Variants of an antibody Fv against a clostridial cation transporter

The target was a cation transporter from Clostridia: MLKKIVISKLMKIKVAHSIPGRIRFKVSSLKDIPEEYMIYEKYLHQALKKLNGIESIDVNRVTGSILITYDIKKVYEEKILNWIEVIKEIGLRNLDLIEKYGESNTEYVVDTIEQQLDEAIKKLA

The starting Fv, numbered sequentially along each chain, was: VH: EVQLVQSGAEVKKPGSSVKVSCKASGGSFSDSIISWVRQAPGQGLEWMGGILVIVDTTNYAQKFQGRVTITADESTSTAYMELSSLRSEDTAVYYCARRRLFSDNLPKSWGQGTLVTVSS VL: NFMLTQPHSVSESPGKTVTISCTRSSGDIEDFNLYWYQQRPGSAPTTVIYRYNQRPSGVPDRFSGSIDSSSNSASLTISGLKTEDEADYYCQSNGVSSADLVFGGGTKLTVL

The predicted pose of the binder on its target:
């Protein structure tokens, strides 16, 4: 079960440090995500990497930190921030789907969300 | 800097519908969140609904659910708000406002407003 | 849903400082974006503060914004008041979705 309070705090992502090619985000409630949803970390990586130029993503649940590295010749910070907001809004659009099928049929949830992400990334360019 | 230009003032009869347009220029339209806000004479700002253009997702204020339709046309960089079953209390100035998806970098832009007068 | 509560009116003399409050009824105010708008009679609103305390280009530095987590409120502070600051002021925040907006009721600032 995904609580509304946890969802709202996960939607709050702050830039802790940014230099060309590296952005570190602070998401202090990252450790509070229930174990049954930890499989979605892999799909967050896949979602972020749909943006051309993302090179690596490192999620540290203990420190509540996400580090993204990227190729400055292909993408810039503002576009990465924009893509992150799109991912968040698509997640919100599909909250009922995630609650109903997120444990019982993860592939269905992922396929549905991935299709929406694929449509959105074409418009972001 | 994005500029928003709205359609002209309208006079409508009760029971009819109005469709107000909001054309964006000077930037990317697909990364827009377009909000519709109205202001009755002497009253405050009242949010009606909005659209996240990139995923075509609309949210409506409960008060207007069922009477308002918000759409966007990416080919013309134009958002629309249609309000049906008009009443005299719908007389107001209707504004569109735009935020980019990375709103922490830029302030919101506002359209000039569209006066809609509903009179019998 | 939530509400943003503002005082109906405030007044102060030129050269003085005024603070306009905006209290959020539910959800932590620091978890959501917050804007302040100025509206002069007959004109569209204009943004004077975004992201709690940021000024758009062209807004004088005598306008400042802050939040207070303990009272779950935001404040717009205008120092060195000028007669041209006389206007209506609105705070605005969002719900969980960035497209879901709520406005405060507005505050009429009178500069005496």
């Amino acid at each position: 079960m995904l609580k509304k309070i946890v969802i709202s705090k996960l939607m709050k992502i702050k830039v802790a440090h940014s230099i060309p090619g590296r952005i570190r985000f602070k998401v202090s409630s990252l450790k509070d995500i229930p174990e049954e949803y930890m499989i979605y970390e892999k799909y967050l990586h896949q979602a972020l990497k749909k943006l051309n130029g993302i090179e690596s993503i490192d999620v540290n649940r203990v420190t509540g930190s996400i580090l993204i590295t990227y190729d400055i010749k292909k993408v810039y910070e503002e576009k990465i921030l924009n893509w992150i907001e799109v991912i968040k809004e698509i997640g919100l659009r599909n909250l009922d789907l995630i609650e109903k099928y997120g444990e019982s049929n993860t592939e269905y949830v992922v396929d549905t969300i991935e299709q929406q992400l694929d449509e959105a990334i074409k418009k972001l360019a | 800097e994005v500029q928003l230009v709205q359609s002209g003032a309208e006079v409508k009869k009760p029971g009819s519908s109005v469709k107000v347009s909001c054309k964006a220029s000077g930037g990317s339209f697909s990364d827009s969140i377009i909000s519709w806000v109205r202001q009755a004479p002497g009253q405050g700002l009242e949010w009606m609904g909005g659209i996240l253009v990139i995923v075509d997702t609309t949210n409506y204020a409960q008060k207007f659910q069922g009477r308002v339709t918000i759409t966007a046309d990416e080919s013309t960089s134009t958002a629309y708000m249609e309000l049906s079953s008009l009443r005299s209390e719908d007389t107001a100035v209707y504004y569109c406002a735009r935020r980019r998806l990375f709103s922490d970098n830029l302030p919101k832009s506002w359209g000039q407003g569209t006066l809609v007068t509903v009179s019998s | 849903n939530f509400m943003l509560t503002q005082p109906h009116s405030v007044s102060e003399s030129p050269g003085k400082t005024v603070t306009i409050s905006c209290t959020r009824s539910s959800g932590d105010i620091e978890d959501f974006n917050l804007y302040w708008y100025q509206q002069r009679p007959g004109s569209a609103p204009t943004t004077v503060i975004y992201r709690y305390n940021q000024r758009p280009s062209g807004v004088p530095d005598r306008f400042s914004g802050s939040i207070d987590s303990s009272s779950n409120s935001a404040s717009l502070t205008i120092s060195g008041l000028k007669t041209e600051d006389e206007a209506d002021y609105y705070c605005q925040s969002n719900g969980v979705s960035s497209a879901d907006l709520v406005f405060g009721g507005g505050t009429k600032l009178t500069v005496l």

All structures and outcomes were computed, and none was checked by experiment.

The first mutant combined heavy Ile54 to Leu with heavy Leu101 to Gln. Ile54 had packed against target Val86, Lys123 and Leu124, with a backbone hydrogen bond to Lys123, and Leu101 against target Asn82 and Glu85. The predicted effect on binding was strongly unfavorable, and the starting design remained the incumbent, or best so far. No reliable complex was modelled. Altered branching or added polarity may have spoiled the packing, but the two were not separated.

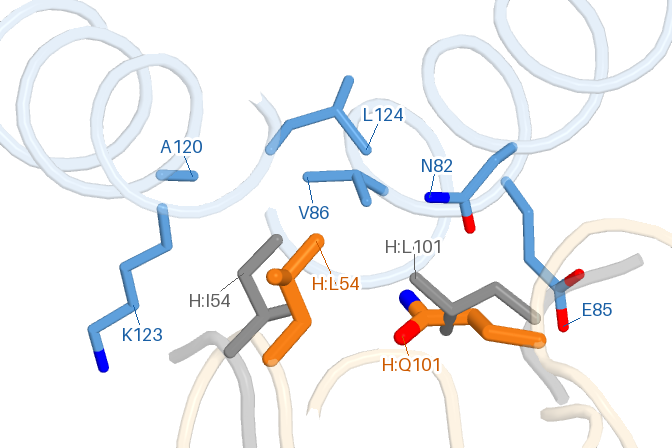
Heavy Ile54 to Leu and Leu101 to Gln (old side chains gray, new orange), with target Asn82, Glu85, Val86, Lys123 and Leu124 (blue). Each close-up shows one of several predicted models, with close polar atoms joined by dashes; the text follows the consensus of the predictions, so the two can differ.

Light Asp28 to Asn and light Asp31 to Lys replaced residues salt-bridged to target Lys9 and Lys12, respectively. The mutant was rated a probably much weaker binder. Its placement was uncertain. Removing two negative charges and adding a positive one beside these lysines plausibly turned attraction into repulsion.

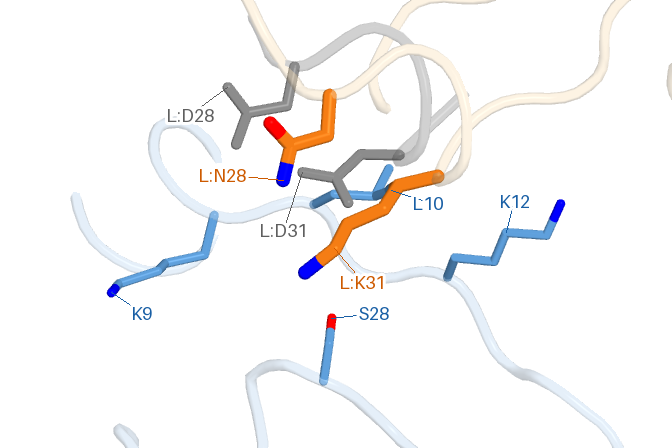
Light Asp28 to Asn and Asp31 to Lys, with target Lys9 and Lys12.

Heavy Leu101 to Tyr enlarged the side chain lying against target Asn82 and Glu85. In predicted binding, the advantage went to the incumbent. The tyrosine kept Glu85 but exchanged Asn82 for Val86, suggesting that the ring fitted this helical surface less well than leucine.

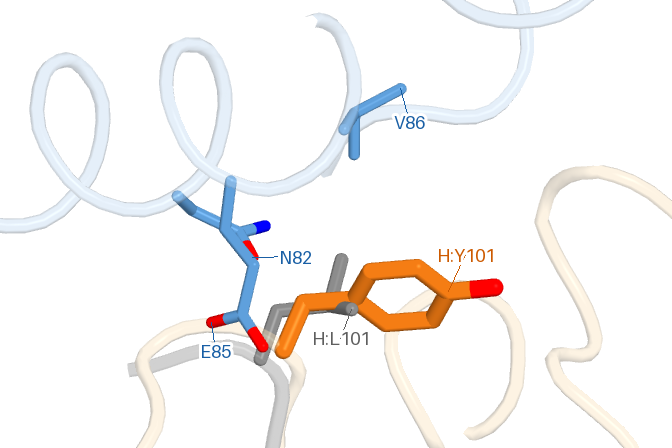
Heavy Leu101 to Tyr, with target Asn82, Glu85 and Val86.

Heavy Ile54 to Phe put a ring where isoleucine had met target Val86, Lys123 and Leu124. The mutant was expected to bind far more weakly than the incumbent. No dependable arrangement emerged, possibly because the space between these residues was too small.

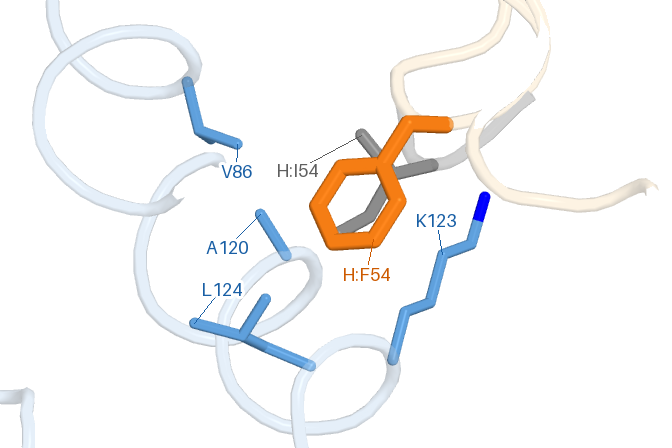
Heavy Ile54 to Phe, with target Val86, Ala120, Lys123 and Leu124.

Heavy Phe102 to Asn removed a ring resting on target Glu78, Leu81 and Asn82. The complex was predicted to form about as readily, and the incumbent was kept. The asparagine still touched Leu81 and hydrogen-bonded to Asn82 and, through backbone, Glu85, while heavy Thr57 reached target Arg93. These gains may have offset the lost packing.

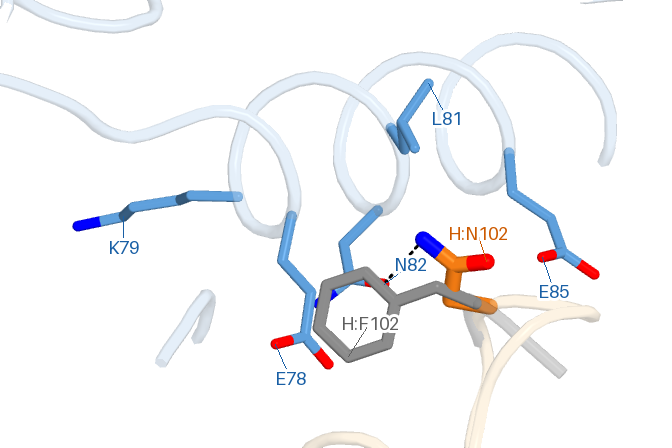
Heavy Phe102 to Asn, with target Glu78, Leu81, Asn82 and Glu85.

Light Ser97 to Lys replaced a hydrogen-bond partner of target Glu89. The computed effect on binding was strongly unfavorable. The Fv could not be placed reliably. Although lysine complemented the glutamate in charge, it was probably too long to substitute for the hydroxyl.

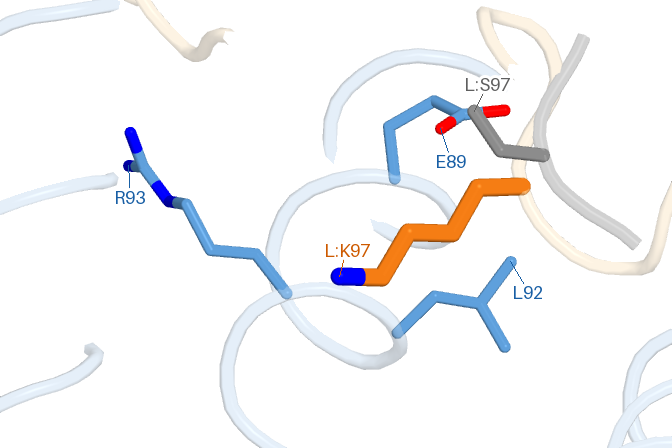
Light Ser97 to Lys, with target Glu89, Leu92 and Arg93.

Heavy Asn105 to Arg changed a CDR-H3 residue with no persistent target contact. It was rated a probably neutral replacement and was not retained. The arginine also found no lasting partner, consistent with a position outside the interface. Elsewhere, heavy Leu101 gained contact with target Val86, and light Asp31 lost its salt bridge to target Lys12.

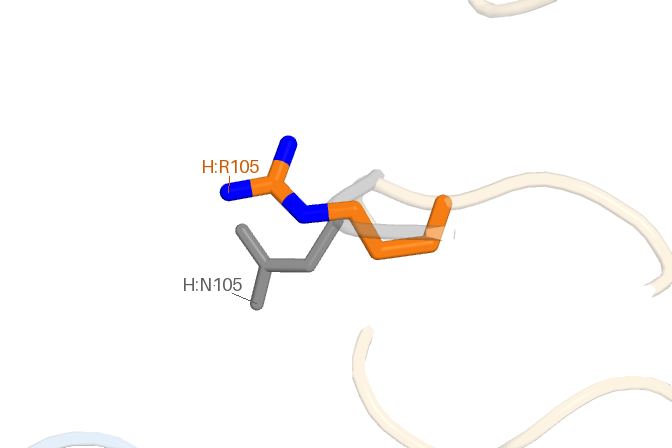
Heavy Asn105 to Arg, with the old binder laid onto the new pose and no target residue near enough to draw.

Heavy Ile54 to Trp introduced the largest side chain at the contact with target Val86, Lys123 and Leu124. Binding was expected to be far weaker than the incumbent's. As with phenylalanine, no credible complex resulted, supporting the inference that the site had little room.

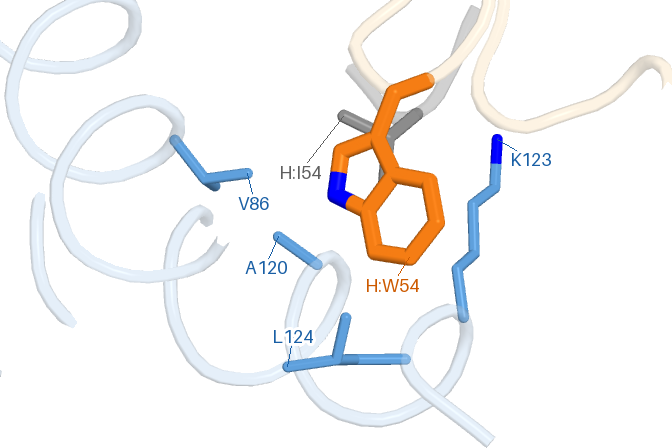
Heavy Ile54 to Trp, with target Val86, Ala120, Lys123 and Leu124.

Light Glu30 to Trp altered a residue with a backbone hydrogen bond to target Lys12. The modelled complex formed about as readily, and the incumbent stood. The backbone bond moved to target Lys14, light Phe32 and Val96 reached target Met11 and Ile7, respectively, and light Asp31 lost its salt bridge to Lys12. A backbone contact presumably depended little on the side chain.

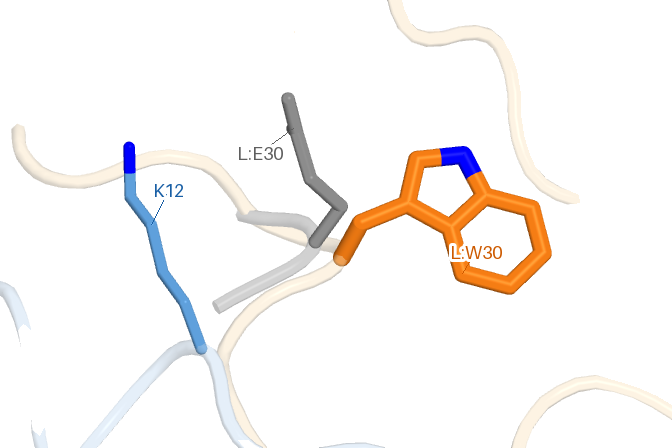
Light Glu30 to Trp, with target Lys12.

Heavy Phe102 to Leu shrank the hydrophobic group on target Glu78, Leu81 and Asn82. The predicted effect was neutral, and the replacement was not kept. Leucine retained Leu81 and Asn82, heavy Leu101 gained target Val86, and light Ser98 lost its hydrogen bond to target Glu85. Together with the asparagine result, this suggested that the ring was dispensable.

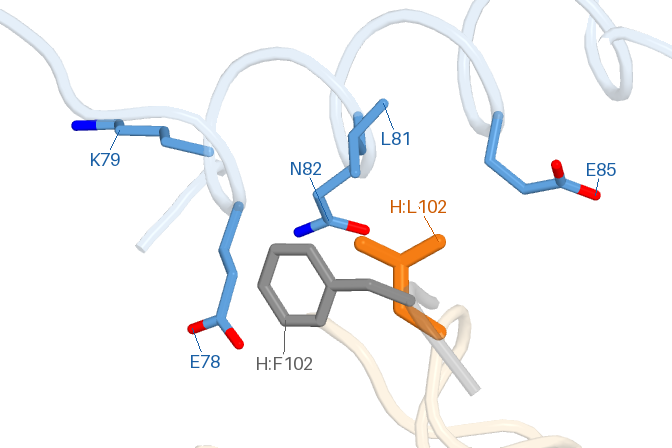
Heavy Phe102 to Leu, with target Glu78, Leu81 and Asn82.

Heavy Leu101 to Phe was paired with light Asp31 to Ala. The leucine had touched target Asn82 and Glu85, and the aspartate had packed and formed a salt bridge with target Lys12. The mutant was rated a probably weaker binder. Its geometry was unresolved, and aromatic bulk, the lost charge or both could have been responsible.

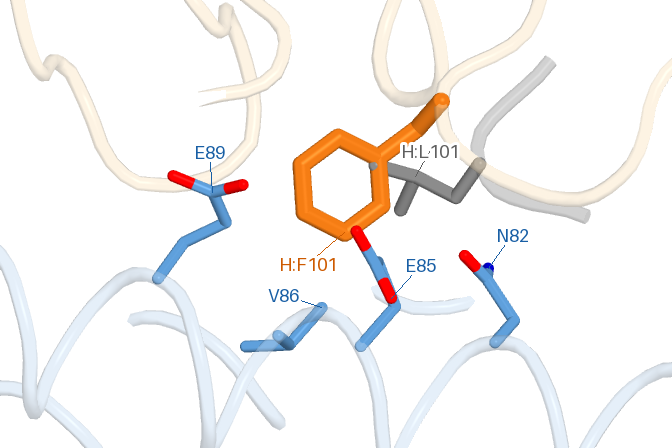
Heavy Leu101 to Phe, with target Asn82, Glu85, Val86 and Glu89.

Light Ser98 to Tyr replaced a serine hydrogen-bonded to target Glu85 and Glu89, with a further backbone bond to Glu89. The incumbent held a large advantage in predicted binding. No trustworthy pose was obtained, perhaps because the ring kept CDR-L3 from approaching the helix closely.

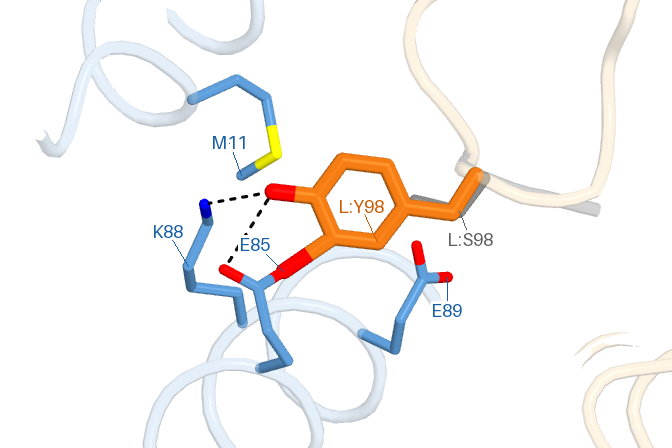
Light Ser98 to Tyr, with target Met11, Glu85, Lys88 and Glu89.

Heavy Val55 to Ile was paired with heavy Asp104 to Arg. The valine had touched target Ile90 and made a backbone hydrogen bond to Arg93, whereas the aspartate had no lasting contact. The mutant was expected to bind more tightly and became the incumbent. Ile55 kept both contacts and added target Glu89, while Arg104 only grazed target Val15. Light Phe32 and Val96 gained target Met11 and Ile7, and light Ser98 lost its bond to target Glu85. Fuller packing or charge reversal near an acidic helix may have helped, but neither replacement was tested alone.

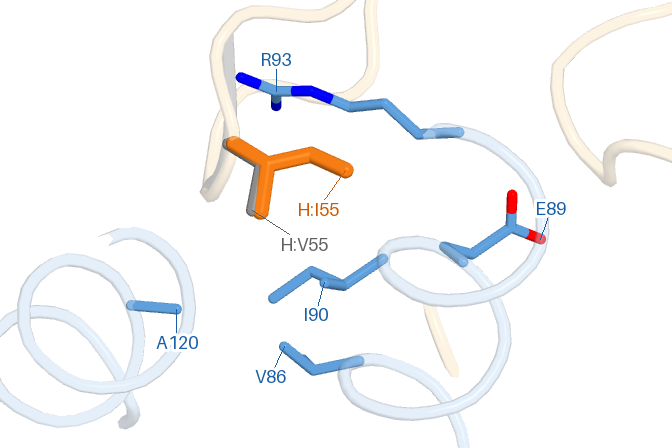
Heavy Val55 to Ile, with target Glu89, Ile90 and Arg93.

Heavy Asp31 to Ile changed a CDR-H1 residue that had only brushed target Asn82. The complex was predicted to form more readily, and this mutant became the incumbent. The isoleucine lightly touched target Asn82 and Leu124, and heavy Ile55 added packing against target Arg93. A nonpolar group may have been easier to bury than a carboxylate, although such faint contacts explained little.

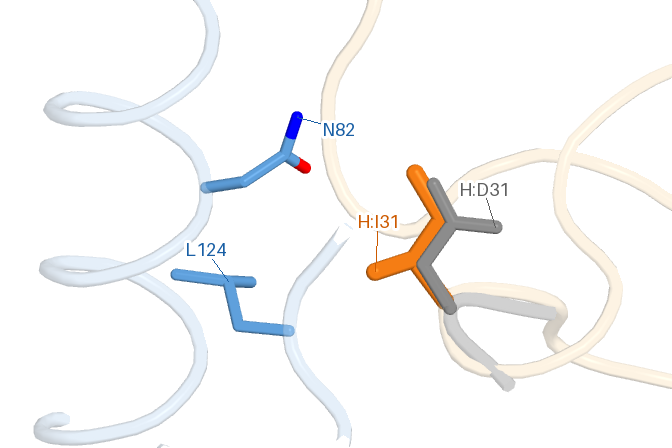
Heavy Asp31 to Ile, with target Asn82 and Leu124.

Light Ser97 to Asn exchanged the hydroxyl bonded to target Glu89 for an amide. The predicted effect on binding was unfavorable. The asparagine made no stable contact, and light Ser98 lost its backbone bond to Glu89, although heavy Arg100 gained a salt bridge to target Glu78. Even a modest enlargement apparently disturbed the loop's fit.

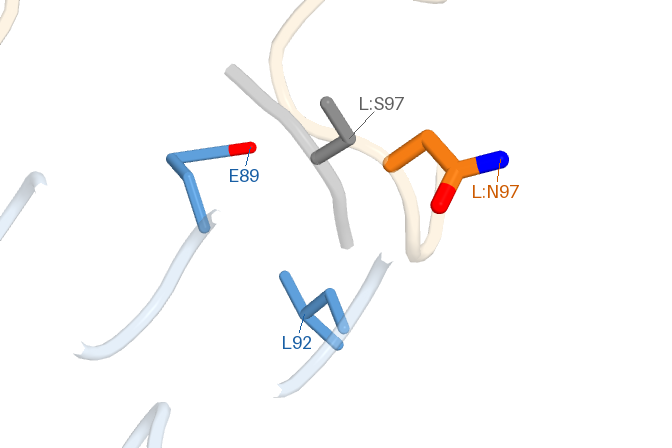
Light Ser97 to Asn, with target Glu89 and Leu92.

Light Ser97 to Glu substituted a carboxylate for the same partner of target Glu89. The mutant was rated a probably much weaker binder. No convincing complex was modelled. Charge repulsion may have contributed, but the lysine and asparagine results pointed to size and loss of the hydroxyl as the shared cause.

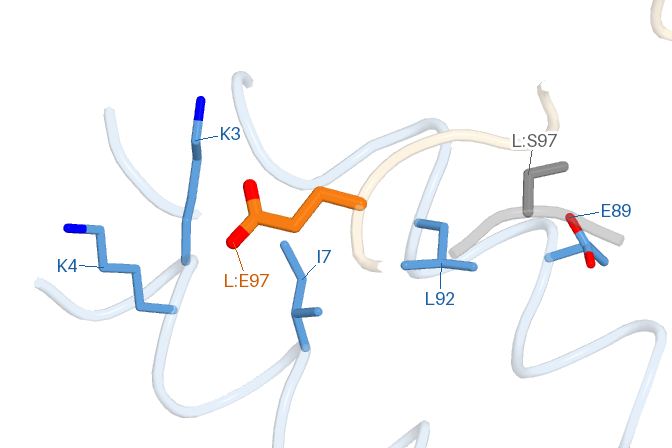
Light Ser97 to Glu, laid onto the earlier design's pose, with target Ile7, Glu89 and Leu92.

Heavy Lys108 to Pro altered a CDR-H3 residue that had no sustained contact with the target. In predicted binding, the advantage went to the mutant, which became the incumbent. The proline made no lasting contact either, so contacts did not explain the gain. It may have stiffened the loop in a suitable conformation.

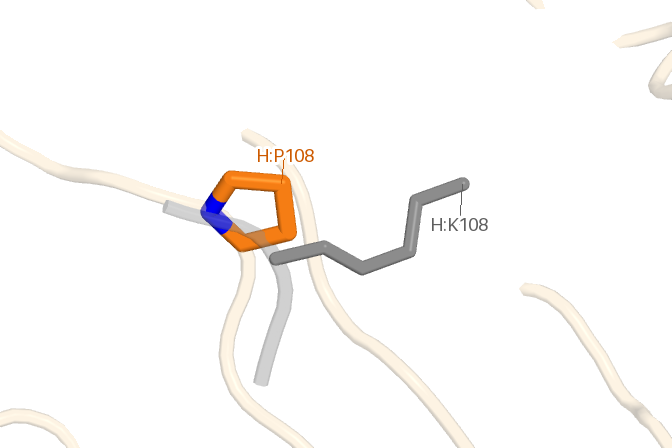
Heavy Lys108 to Pro, with no target residue near enough to draw.

The best design carried four heavy-chain replacements: Asp31 to Ile, Val55 to Ile, Asp104 to Arg and Lys108 to Pro. It was predicted to bind far better than the start, with a confidently modelled interface.

Its sequence was: VH: EVQLVQSGAEVKKPGSSVKVSCKASGGSFSISIISWVRQAPGQGLEWMGGILVIIDTTNYAQKFQGRVTITADESTSTAYMELSSLRSEDTAVYYCARRRLFSRNLPPSWGQGTLVTVSS VL: NFMLTQPHSVSESPGKTVTISCTRSSGDIEDFNLYWYQQRPGSAPTTVIYRYNQRPSGVPDRFSGSIDSSSNSASLTISGLKTEDEADYYCQSNGVSSADLVFGGGTKLTVL

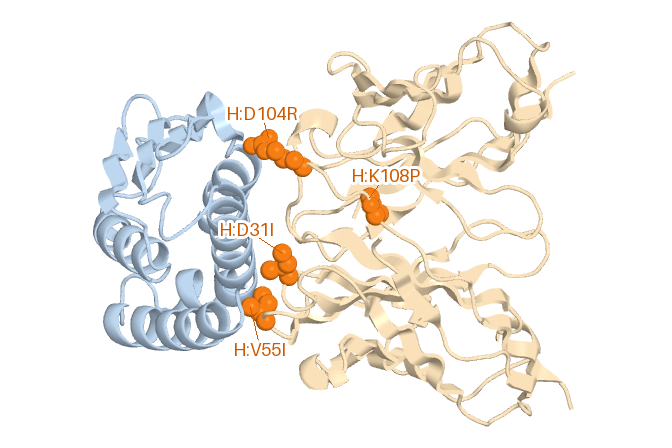
The final complex, with the target pale blue, the binder pale orange and side chains differing from the start as orange spheres.

Overall, the predictions favored branched aliphatic side chains against the target's helices: heavy Ile54 among Val86, Ala120, Lys123 and Leu124, heavy Ile55 against Glu89, Ile90 and Arg93, and heavy Leu101 against Glu85 and Val86. They also favored the small hydroxyls of light Ser97 and Ser98 at target Glu89, with isoleucine at heavy 31 and proline at heavy 108 outside the main contacts. Charges were complementary in the final model: light Asp28 and Asp31 paired with target Lys12, the latter also with Lys14, heavy Glu74 with target Lys123, and heavy Arg104 with target Glu77. Heavy 102, heavy 105 and light 30 tolerated the replacements tried. The predictions disfavored aromatic rings at heavy 54 and 101, larger residues at light 97 and 98, and loss of the acidic light-chain pair facing the target's lysines.